# Fitting a nanobody to the DAC domain of DisA

An exposed phenylalanine, a leucine and a methionine offer a binder an oily surface to bury. At this site on the DAC domain of *Clostridium botulinum* DNA integrity scanning protein DisA, that surface was bordered by acidic side chains and open backbone. A nanobody had to cover the oily center without stranding those polar groups away from water.

Nothing was measured in a lab: the structures were predicted, and each effect was judged from the computed interface.

Target sequence: DKELMNILKIMAPGTPLREGLENILRAKTGGLLILGDSDQILKLVDGGFKINSEYSPSYVYELAKMDGSIVLSSDLKKILCANAQLIPDSSIPTFETGTRHRTADRVAKQTGAIVIAISQRRNIITVYKGGIKYVLRDS

Starting nanobody: QLQLVESGGGLVQAGGSMRLSCAASGSVSGYLMGWHRQAPGKQRELVAAIISDLTNYDDSVKGRFTISRDNTKNTVYLQMNSLKVEDTAVYYCARPKGGSSPGSQYWGQGTQVTVSS

The two are predicted to dock like this:
Amino acid sequence: DKELMNILKIMAPGTPLREGLENILRAKTGGLLILGDSDQILKLVDGGFKINSEYSPSYVYELAKMDGSIVLSSDLKKILCANAQLIPDSSIPTFETGTRHRTADRVAKQTGAIVIAISQRRNIITVYKGGIKYVLRDS
Amino acid sequence: QLQLVESGGGLVQAGGSMRLSCAASGSVSGYLMGWHRQAPGKQRELVAAIISDLTNYDDSVKGRFTISRDNTKNTVYLQMNSLKVEDTAVYYCARPKGGSSPGSQYWGQGTQVTVSS
Repeated sequence: DKELMNILKIMAPGTPLREGLENILRAKTGGLLILGDSDQILKLVDGGFKINSEYSPSYVYELAKMDGSIVLSSDLKKILCANAQLIPDSSIPTFETGTRHRTADRVAKQTGAIVIAISQRRNIITVYKGGIKYVLRDS
Repeated sequence: QLQLVESGGGLVQAGGSMRLSCAASGSVSGYLMGWHRQAPGKQRELVAAIISDLTNYDDSVKGRFTISRDNTKNTVYLQMNSLKVEDTAVYYCARPKGGSSPGSQYWGQGTQVTVSS
């Protein structure tokens, strides 16, 4: 419905966000990104570099080479921080098996934010929001 | 363990210039490197960052400070011009730790910069 359509629009091929995600995928570095800057989200963020720079596909590509997560502002215009640890409530259930994807699923369920996990091993981009999981395919 | 050692701080008159150096015991190439500062009673804040050819600055220092690095010397620099009393702080160099320790960083011991009016 409307929420899913909005997710598909911001992730559409050719958007600056999608370009950044594709760059990360092709670099085979993996990635973990959370979209939003609400207090609920920010309280789960531990450590990292607080950058507060303009978003660009090139900048996010370089930042993703570090472990941890990248936090983007709600309007997707800024990179707020990188190399940050996301600490969701561990009691939130998840069926994912890898640490990155387990964290992404839990954070999305806990906060309602869009969380994106990029697997270099599987060459896929997975989007989590609430209990919904969506795997992005080639355009 | 990576060691980071800051140098170049001291006392300087407002309007003056100073260059800080951060010598690393290992590679800085390809890593995010940052200069942070902590004024008395304040939290440590990022001042400038560099990764690859991309730089980012806090708005309070844009146009006055320049971050750069020399990969052959494993050294990161912060050129500070038009210094203000508000720039008085301990300046720290930082690099993210690699591997499975996200959120953690290597830090130097810091170098004091004091700007007098």

Numbering runs sequentially along each chain, not by an antibody scheme. At the start, binder L32, H36, L46, P96 and Q105 surrounded target F49. The binder's CDR2 loop lay against target Y59 and E62, while CDR3 hydrogen-bonded to target G48, D67 and N83. Each variant was built from and compared with the parent, the best design up to that point.

## N56H

The N56H variant was predicted to bind about as strongly as the parent, and was not kept. Like asparagine, histidine at this CDR2 position hydrogen-bonded to the backbone of target I51 and touched target S53 and Y59. Either polar side chain apparently could do the job.

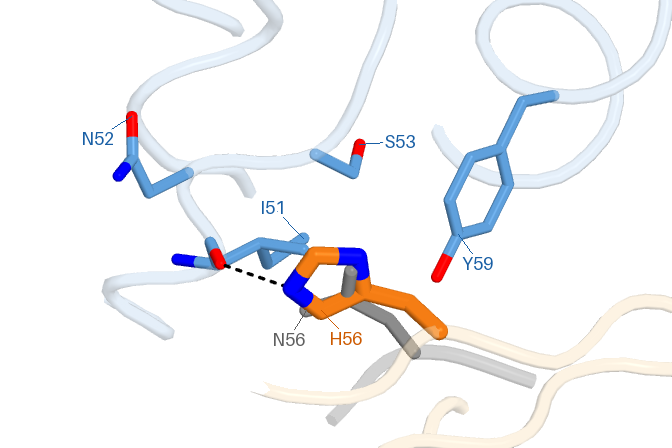
N56H near target I51, N52, S53 and Y59, with the old side chain gray, the new one orange and target residues blue. Throughout, dashed lines are the polar contacts of just the one model drawn; some don't hold up in repeat predictions, and the text doesn't count them.

## L54V

The modelled interaction was essentially unaffected by L54V, so the parent stayed. In CDR2, leucine had reached target Y59 and E62, whereas the shorter valine reached only Y59. Binder S52 gained a hydrogen bond to target E62, perhaps offsetting the loss.

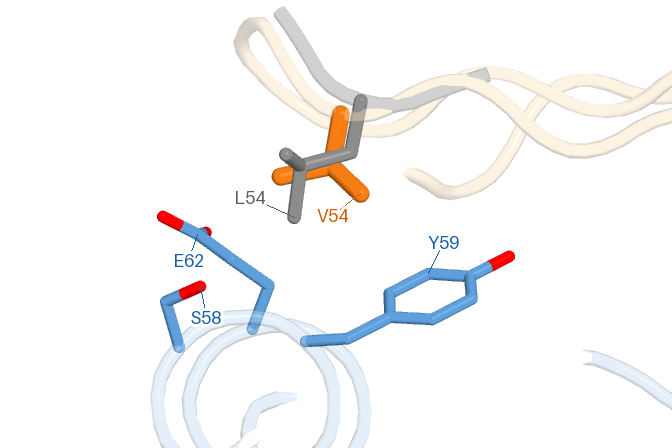
L54V beside target S58, Y59 and E62.

## R95I

R95I left predicted affinity about the same and was set aside. Arginine and isoleucine both merely grazed target F49 from CDR3, suggesting that neither charge nor oiliness here mattered much to the interface.

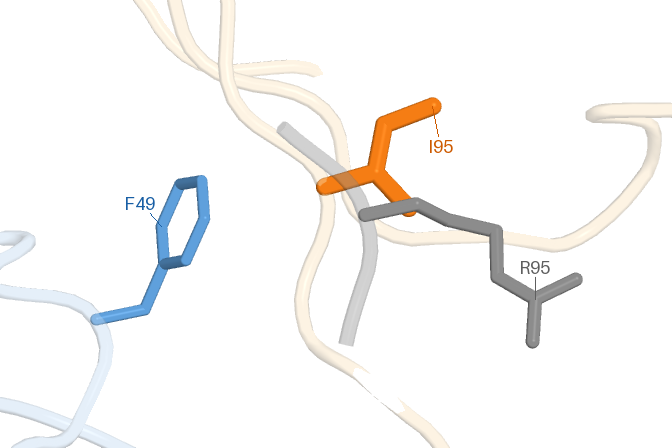
R95I with target F49.

## M33F+G98N+G103S

Against the parent, the computed outcome of M33F+G98N+G103S was strongly negative. Binder positions 33 in CDR1 and 98 in CDR3 stayed peripheral. Binder G103 had bonded backbone to backbone with target G48 and N83; serine kept the G48 bond and hydrogen-bonded to the backbone of target N83, A84 and Q85.

Elsewhere, binder H36 left target F49, and binder N56 lost its bond to target I51. Making room for serine may have disturbed the wider fit, though no swap was isolated.

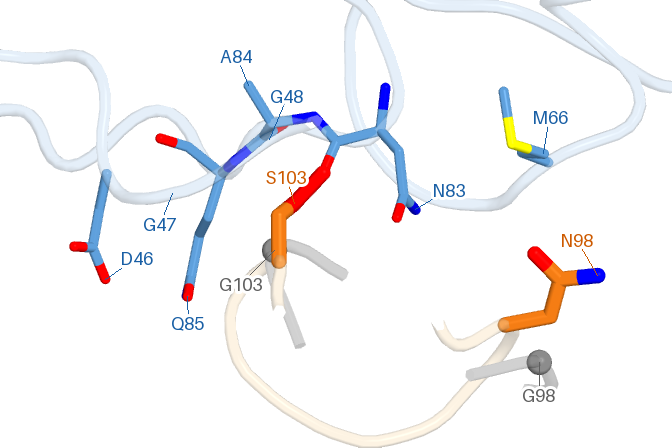
G103S and G98N among target D46, G47, G48, M66, N83, A84 and Q85.

## L32Y+N56I

The L32Y+N56I variant was expected to bind less strongly than the parent. In CDR1, leucine had nestled among target F49, L63 and M66. Tyrosine traded L63 for target I51 and bonded to the backbone of target K50, and the nanobody shifted. Isoleucine at binder position 56, lacking a polar side chain, lost the hydrogen bond to target I51. Either swap could have been costly.

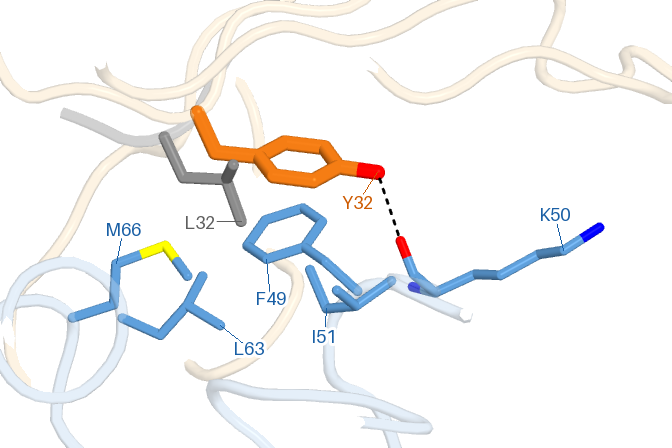
L32Y with target F49, K50, I51, L63 and M66.

## M33L+A94Y+P102H

The predicted interaction suffered badly with M33L+A94Y+P102H. In a shifted pose, the new CDR3 tyrosine leaned on target F49, which alanine had only skimmed. However, binder H102 gave up proline's contacts with target D67 and G68, and binder L33 found no stable partner. Added aromatic contact did not rescue the combination.

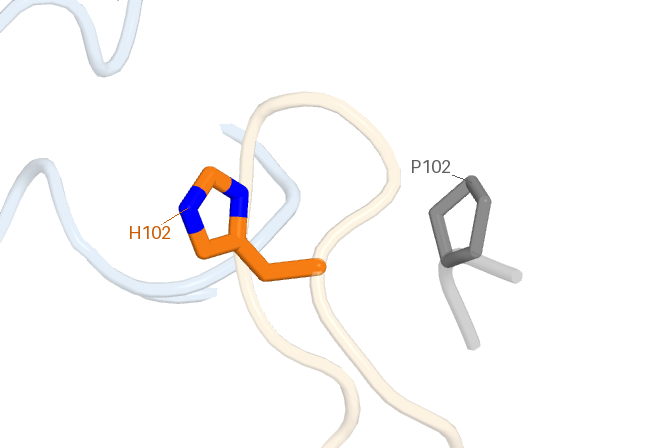
P102H, with the old binder laid onto the new pose and no target residue close enough to draw.

## L32W+S104R

L32W+S104R sharply lowered predicted affinity. Binder L32 had sat in the oily center, while S104 in CDR3 had only brushed target N83. The variant could not be placed reliably, leaving no new contacts to interpret. Tryptophan may have been too bulky, but arginine could also have contributed.

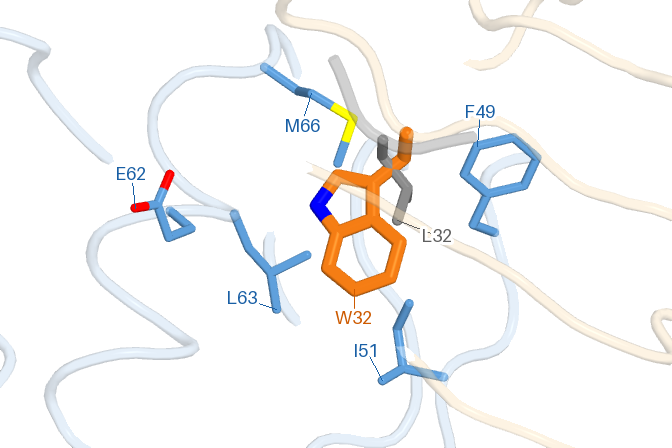
L32W near target F49, I51, E62, L63 and M66.

## L32K+L54I+R95I

The computed result for L32K+L54I+R95I was heavily negative for binding, and no dependable complex emerged. R95I alone had been neutral, as had a different conservative swap at binder position 54. Suspicion therefore fell on lysine, since burying a charge among target F49, L63 and M66 would be expensive.

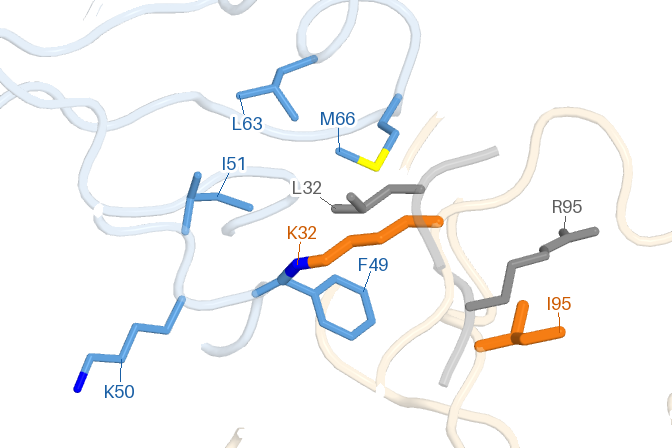
L32K and R95I with target F49, K50, I51, L63 and M66.

## P96D

The P96D variant was predicted to bind far less strongly than the parent. This CDR3 proline had rested against target F49, M66 and N83; with aspartate, the binding arrangement became uncertain. A plausible cause was the negative charge, which would be poorly hydrated beside the oily patch.

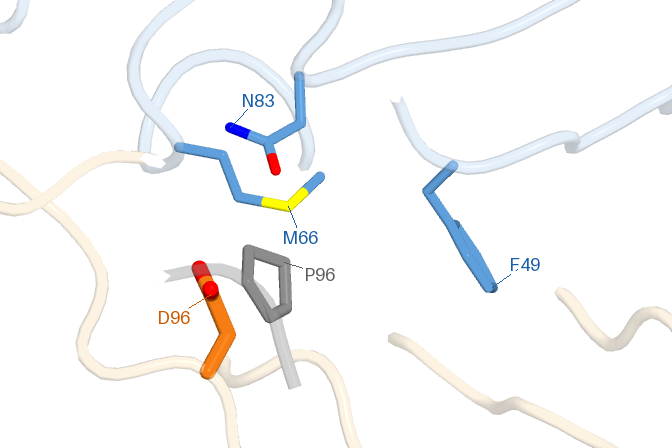
P96D beside target F49, M66 and N83.

## N56W

The modelled interaction benefited from N56W, and this variant became the parent. Tryptophan kept the CDR2 hydrogen bond to the backbone of target I51 and added another to that of target N52, though it lost contact with target Y59. Binder Y31 also reached target M66. The indole's combination of a broad surface and a hydrogen bond donor may have suited this exposed backbone.

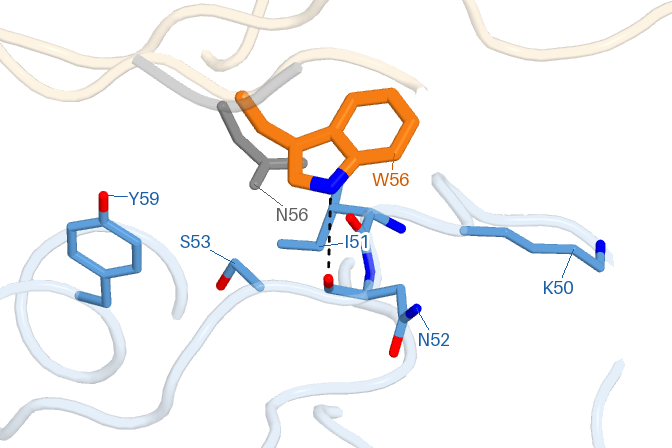
N56W with target K50, I51, N52, S53 and Y59.

## W56N+P96N+Q105L

W56N+P96N+Q105L raised predicted affinity slightly, and all three swaps were carried forward. Binder position 56 returned to asparagine and its original contacts. In CDR3, N96 kept proline's contact with target M66 but not the others, while L105 lay against target G48 as well as F49, which glutamine had already touched.

Leucine plausibly suited the aromatic ring, although the swaps were not separated. That asparagine was tolerated at binder position 96 suggested that aspartate's trouble had been its charge, more than the loss of proline.

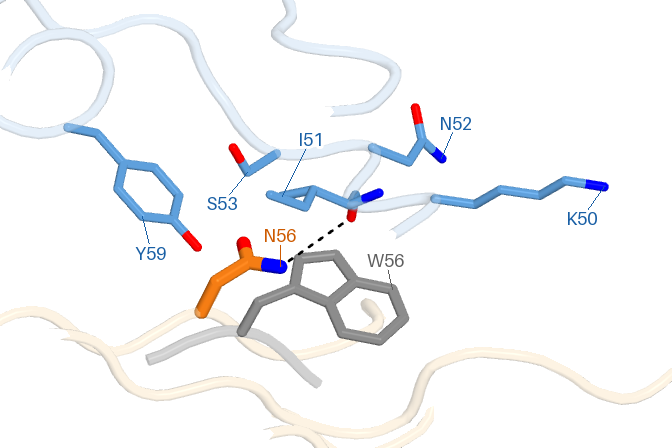
W56N with target K50, I51, N52, S53 and Y59.

## N56D+P102H

Compared with this parent, N56D+P102H was computed to be strongly negative for binding, with no trustworthy pose. Aspartate lacks the side-chain donor that binder N56 offered the backbone of target I51. Histidine replaced a proline that had touched target D67, G68 and Q85. Either end of the interface could have given way.

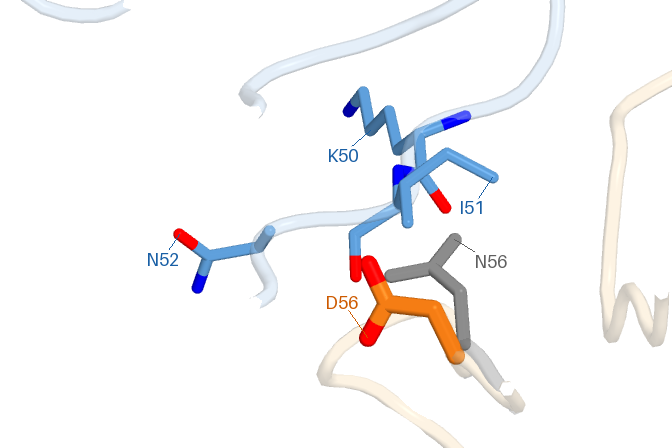
N56D near target K50, I51 and N52, with the old binder laid onto the new pose.

## S100I

The S100I variant was predicted to bind less strongly than the parent. Both side chains made only glancing contact with target D67 from CDR3, but binder A94 lost target F49 and binder P102 lost target G68. A branched, oily residue may have altered the loop's shape beside the acidic rim.

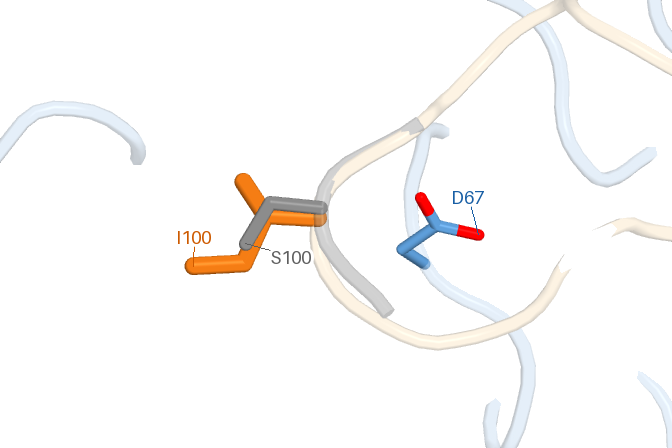
S100I beside target D67.

## S52G+S100G

The computed interaction was largely unaffected by S52G+S100G, and the parent stood. Position 52 in CDR2 remained marginal to target E62. Binder G100 and G99 gained backbone hydrogen bonds to target D67, while binder N56 lost target S53. Glycine's flexibility may have cost about as much as the new bonds supplied.

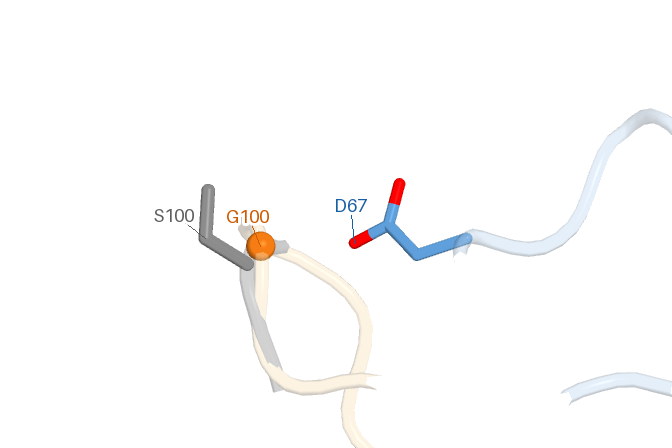
S100G beside target D67.

## N56H+L105Q

N56H+L105Q greatly lowered predicted affinity. Binder H56 reproduced asparagine's contacts. Binder Q105 still touched target F49 but exchanged leucine's packing against target G48 for a hydrogen bond to its backbone, and binder S101 lost its bond to target D67. Because N56H had been neutral in an earlier parent, losing leucine seemed the likelier cause.

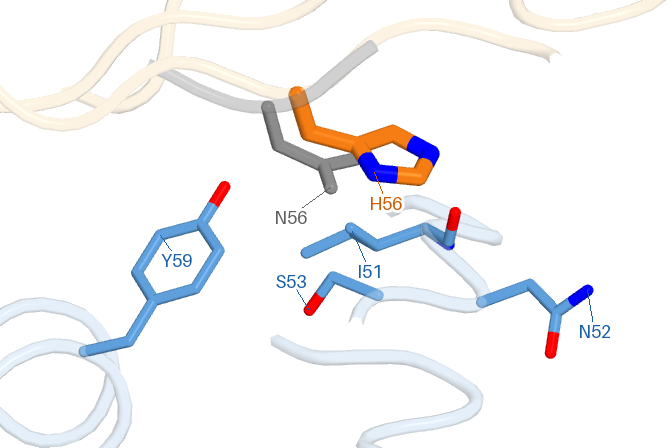
N56H with target I51, N52, S53 and Y59.

## R95S+P102Q

The computed outcome for R95S+P102Q was deeply negative, and the nanobody had no reliable placement. Binder R95 had hardly engaged target F49, whereas P102 had fitted against target D67, G68 and Q85. Proline's rigid ring may have held this CDR3 turn in shape, although a role for R95S could not be excluded.

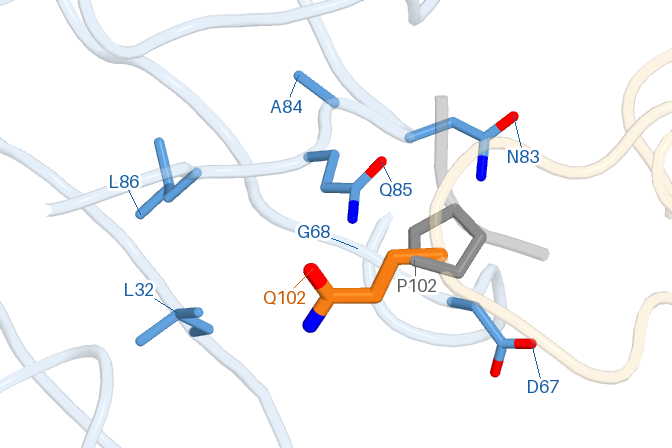
P102Q among target L32, D67, G68, N83, A84, Q85 and L86.

## I51Y+N96E

The I51Y+N96E variant was expected to bind far more weakly than the parent. Binder I51 in CDR2 had touched target Y59 and E62; tyrosine instead met target F49, L63 and M66 and bonded to the E62 backbone. Binder E96 left target M66 and hydrogen-bonded to target N83. The nanobody moved, separating its L32 from target M66 and its H36 from target F49. Crowding, charge or both could explain this.

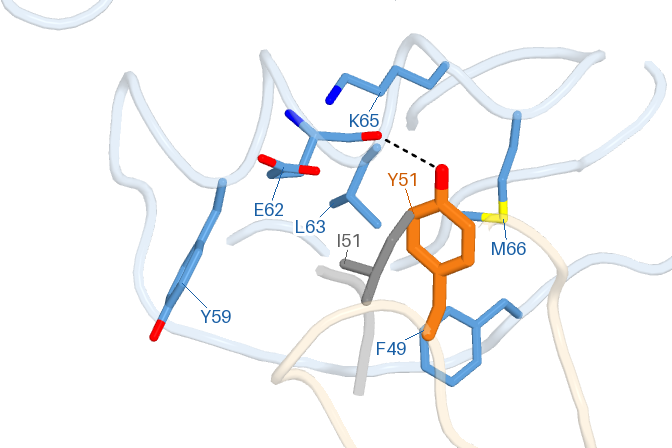
I51Y with target F49, Y59, E62, L63, K65 and M66.

## L54V+S104K

The predicted interaction benefited from L54V+S104K, and both swaps were kept. Valine retained target Y59 and E62 but let go of target S58. Lysine, like serine, scarcely reached target N83. Elsewhere, binder I51 gained target L63, binder S52 bonded to target E62, and binder N96 met target F49, while some other contacts lapsed.

L54V had been neutral earlier, hinting at a role for lysine or the changed background. The swapped residues' own contacts did not explain the gain.

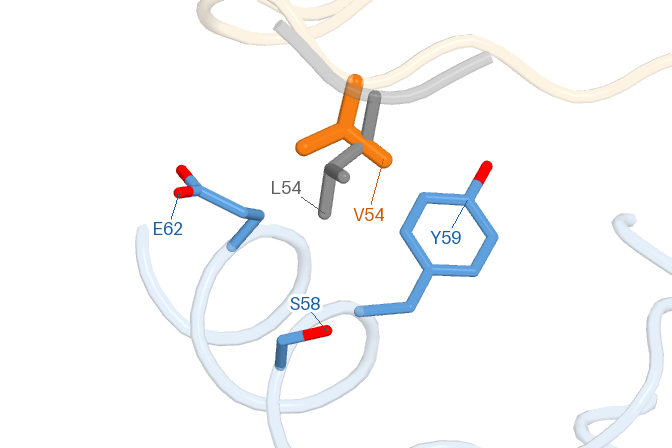
L54V near target S58, Y59 and E62.

## The final design: L54V+P96N+S104K+Q105L

That variant was the best overall, with a confidently modelled interface and far better predicted binding than the start.

Final nanobody: QLQLVESGGGLVQAGGSMRLSCAASGSVSGYLMGWHRQAPGKQRELVAAIISDVTNYDDSVKGRFTISRDNTKNTVYLQMNSLKVEDTAVYYCARNKGGSSPGKLYWGQGTQVTVSS

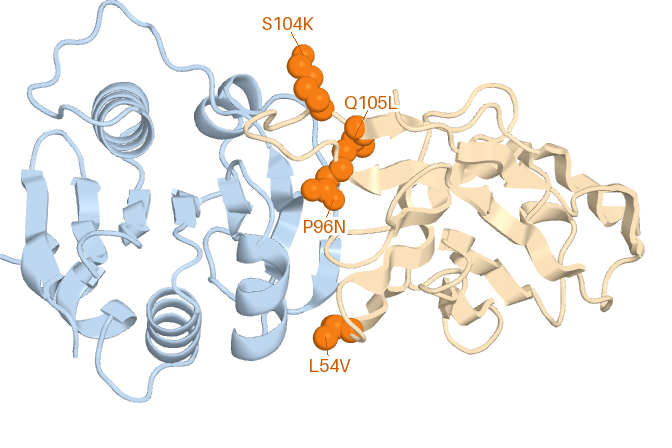
The whole final complex, with the target pale blue, the binder pale orange and side chains that differ from the start as orange spheres.

## What this target wants from a binder

At the center, the predictions favored uncharged side chains of moderate size around target F49 and M66, supplied by binder L32, H36, N96 and L105. Leucine looked best at positions 32 and 105, though that evidence came from combined swaps. Position 96 accepted proline or asparagine.

At the rim, they favored hydrogen bond partners and a compact CDR3 turn. Binder position 56 did well with a donor for the backbone of target I51, whether asparagine, histidine or tryptophan. Valine or leucine at binder position 54 covered target Y59. The backbone of binder S100 and S101 met target D67, binder P102 sat alongside, and binder G103 paired with the backbone of target G48 and N83.

The predictions argued against aspartate at binder position 96 and isoleucine at 100. Less directly, they disfavored aromatic bulk or charge at 32, tyrosine at 51, and replacing P102 or G103. New local contacts were a poor guide on their own: several variants gained them while losing their hold elsewhere, and predicted binding fell.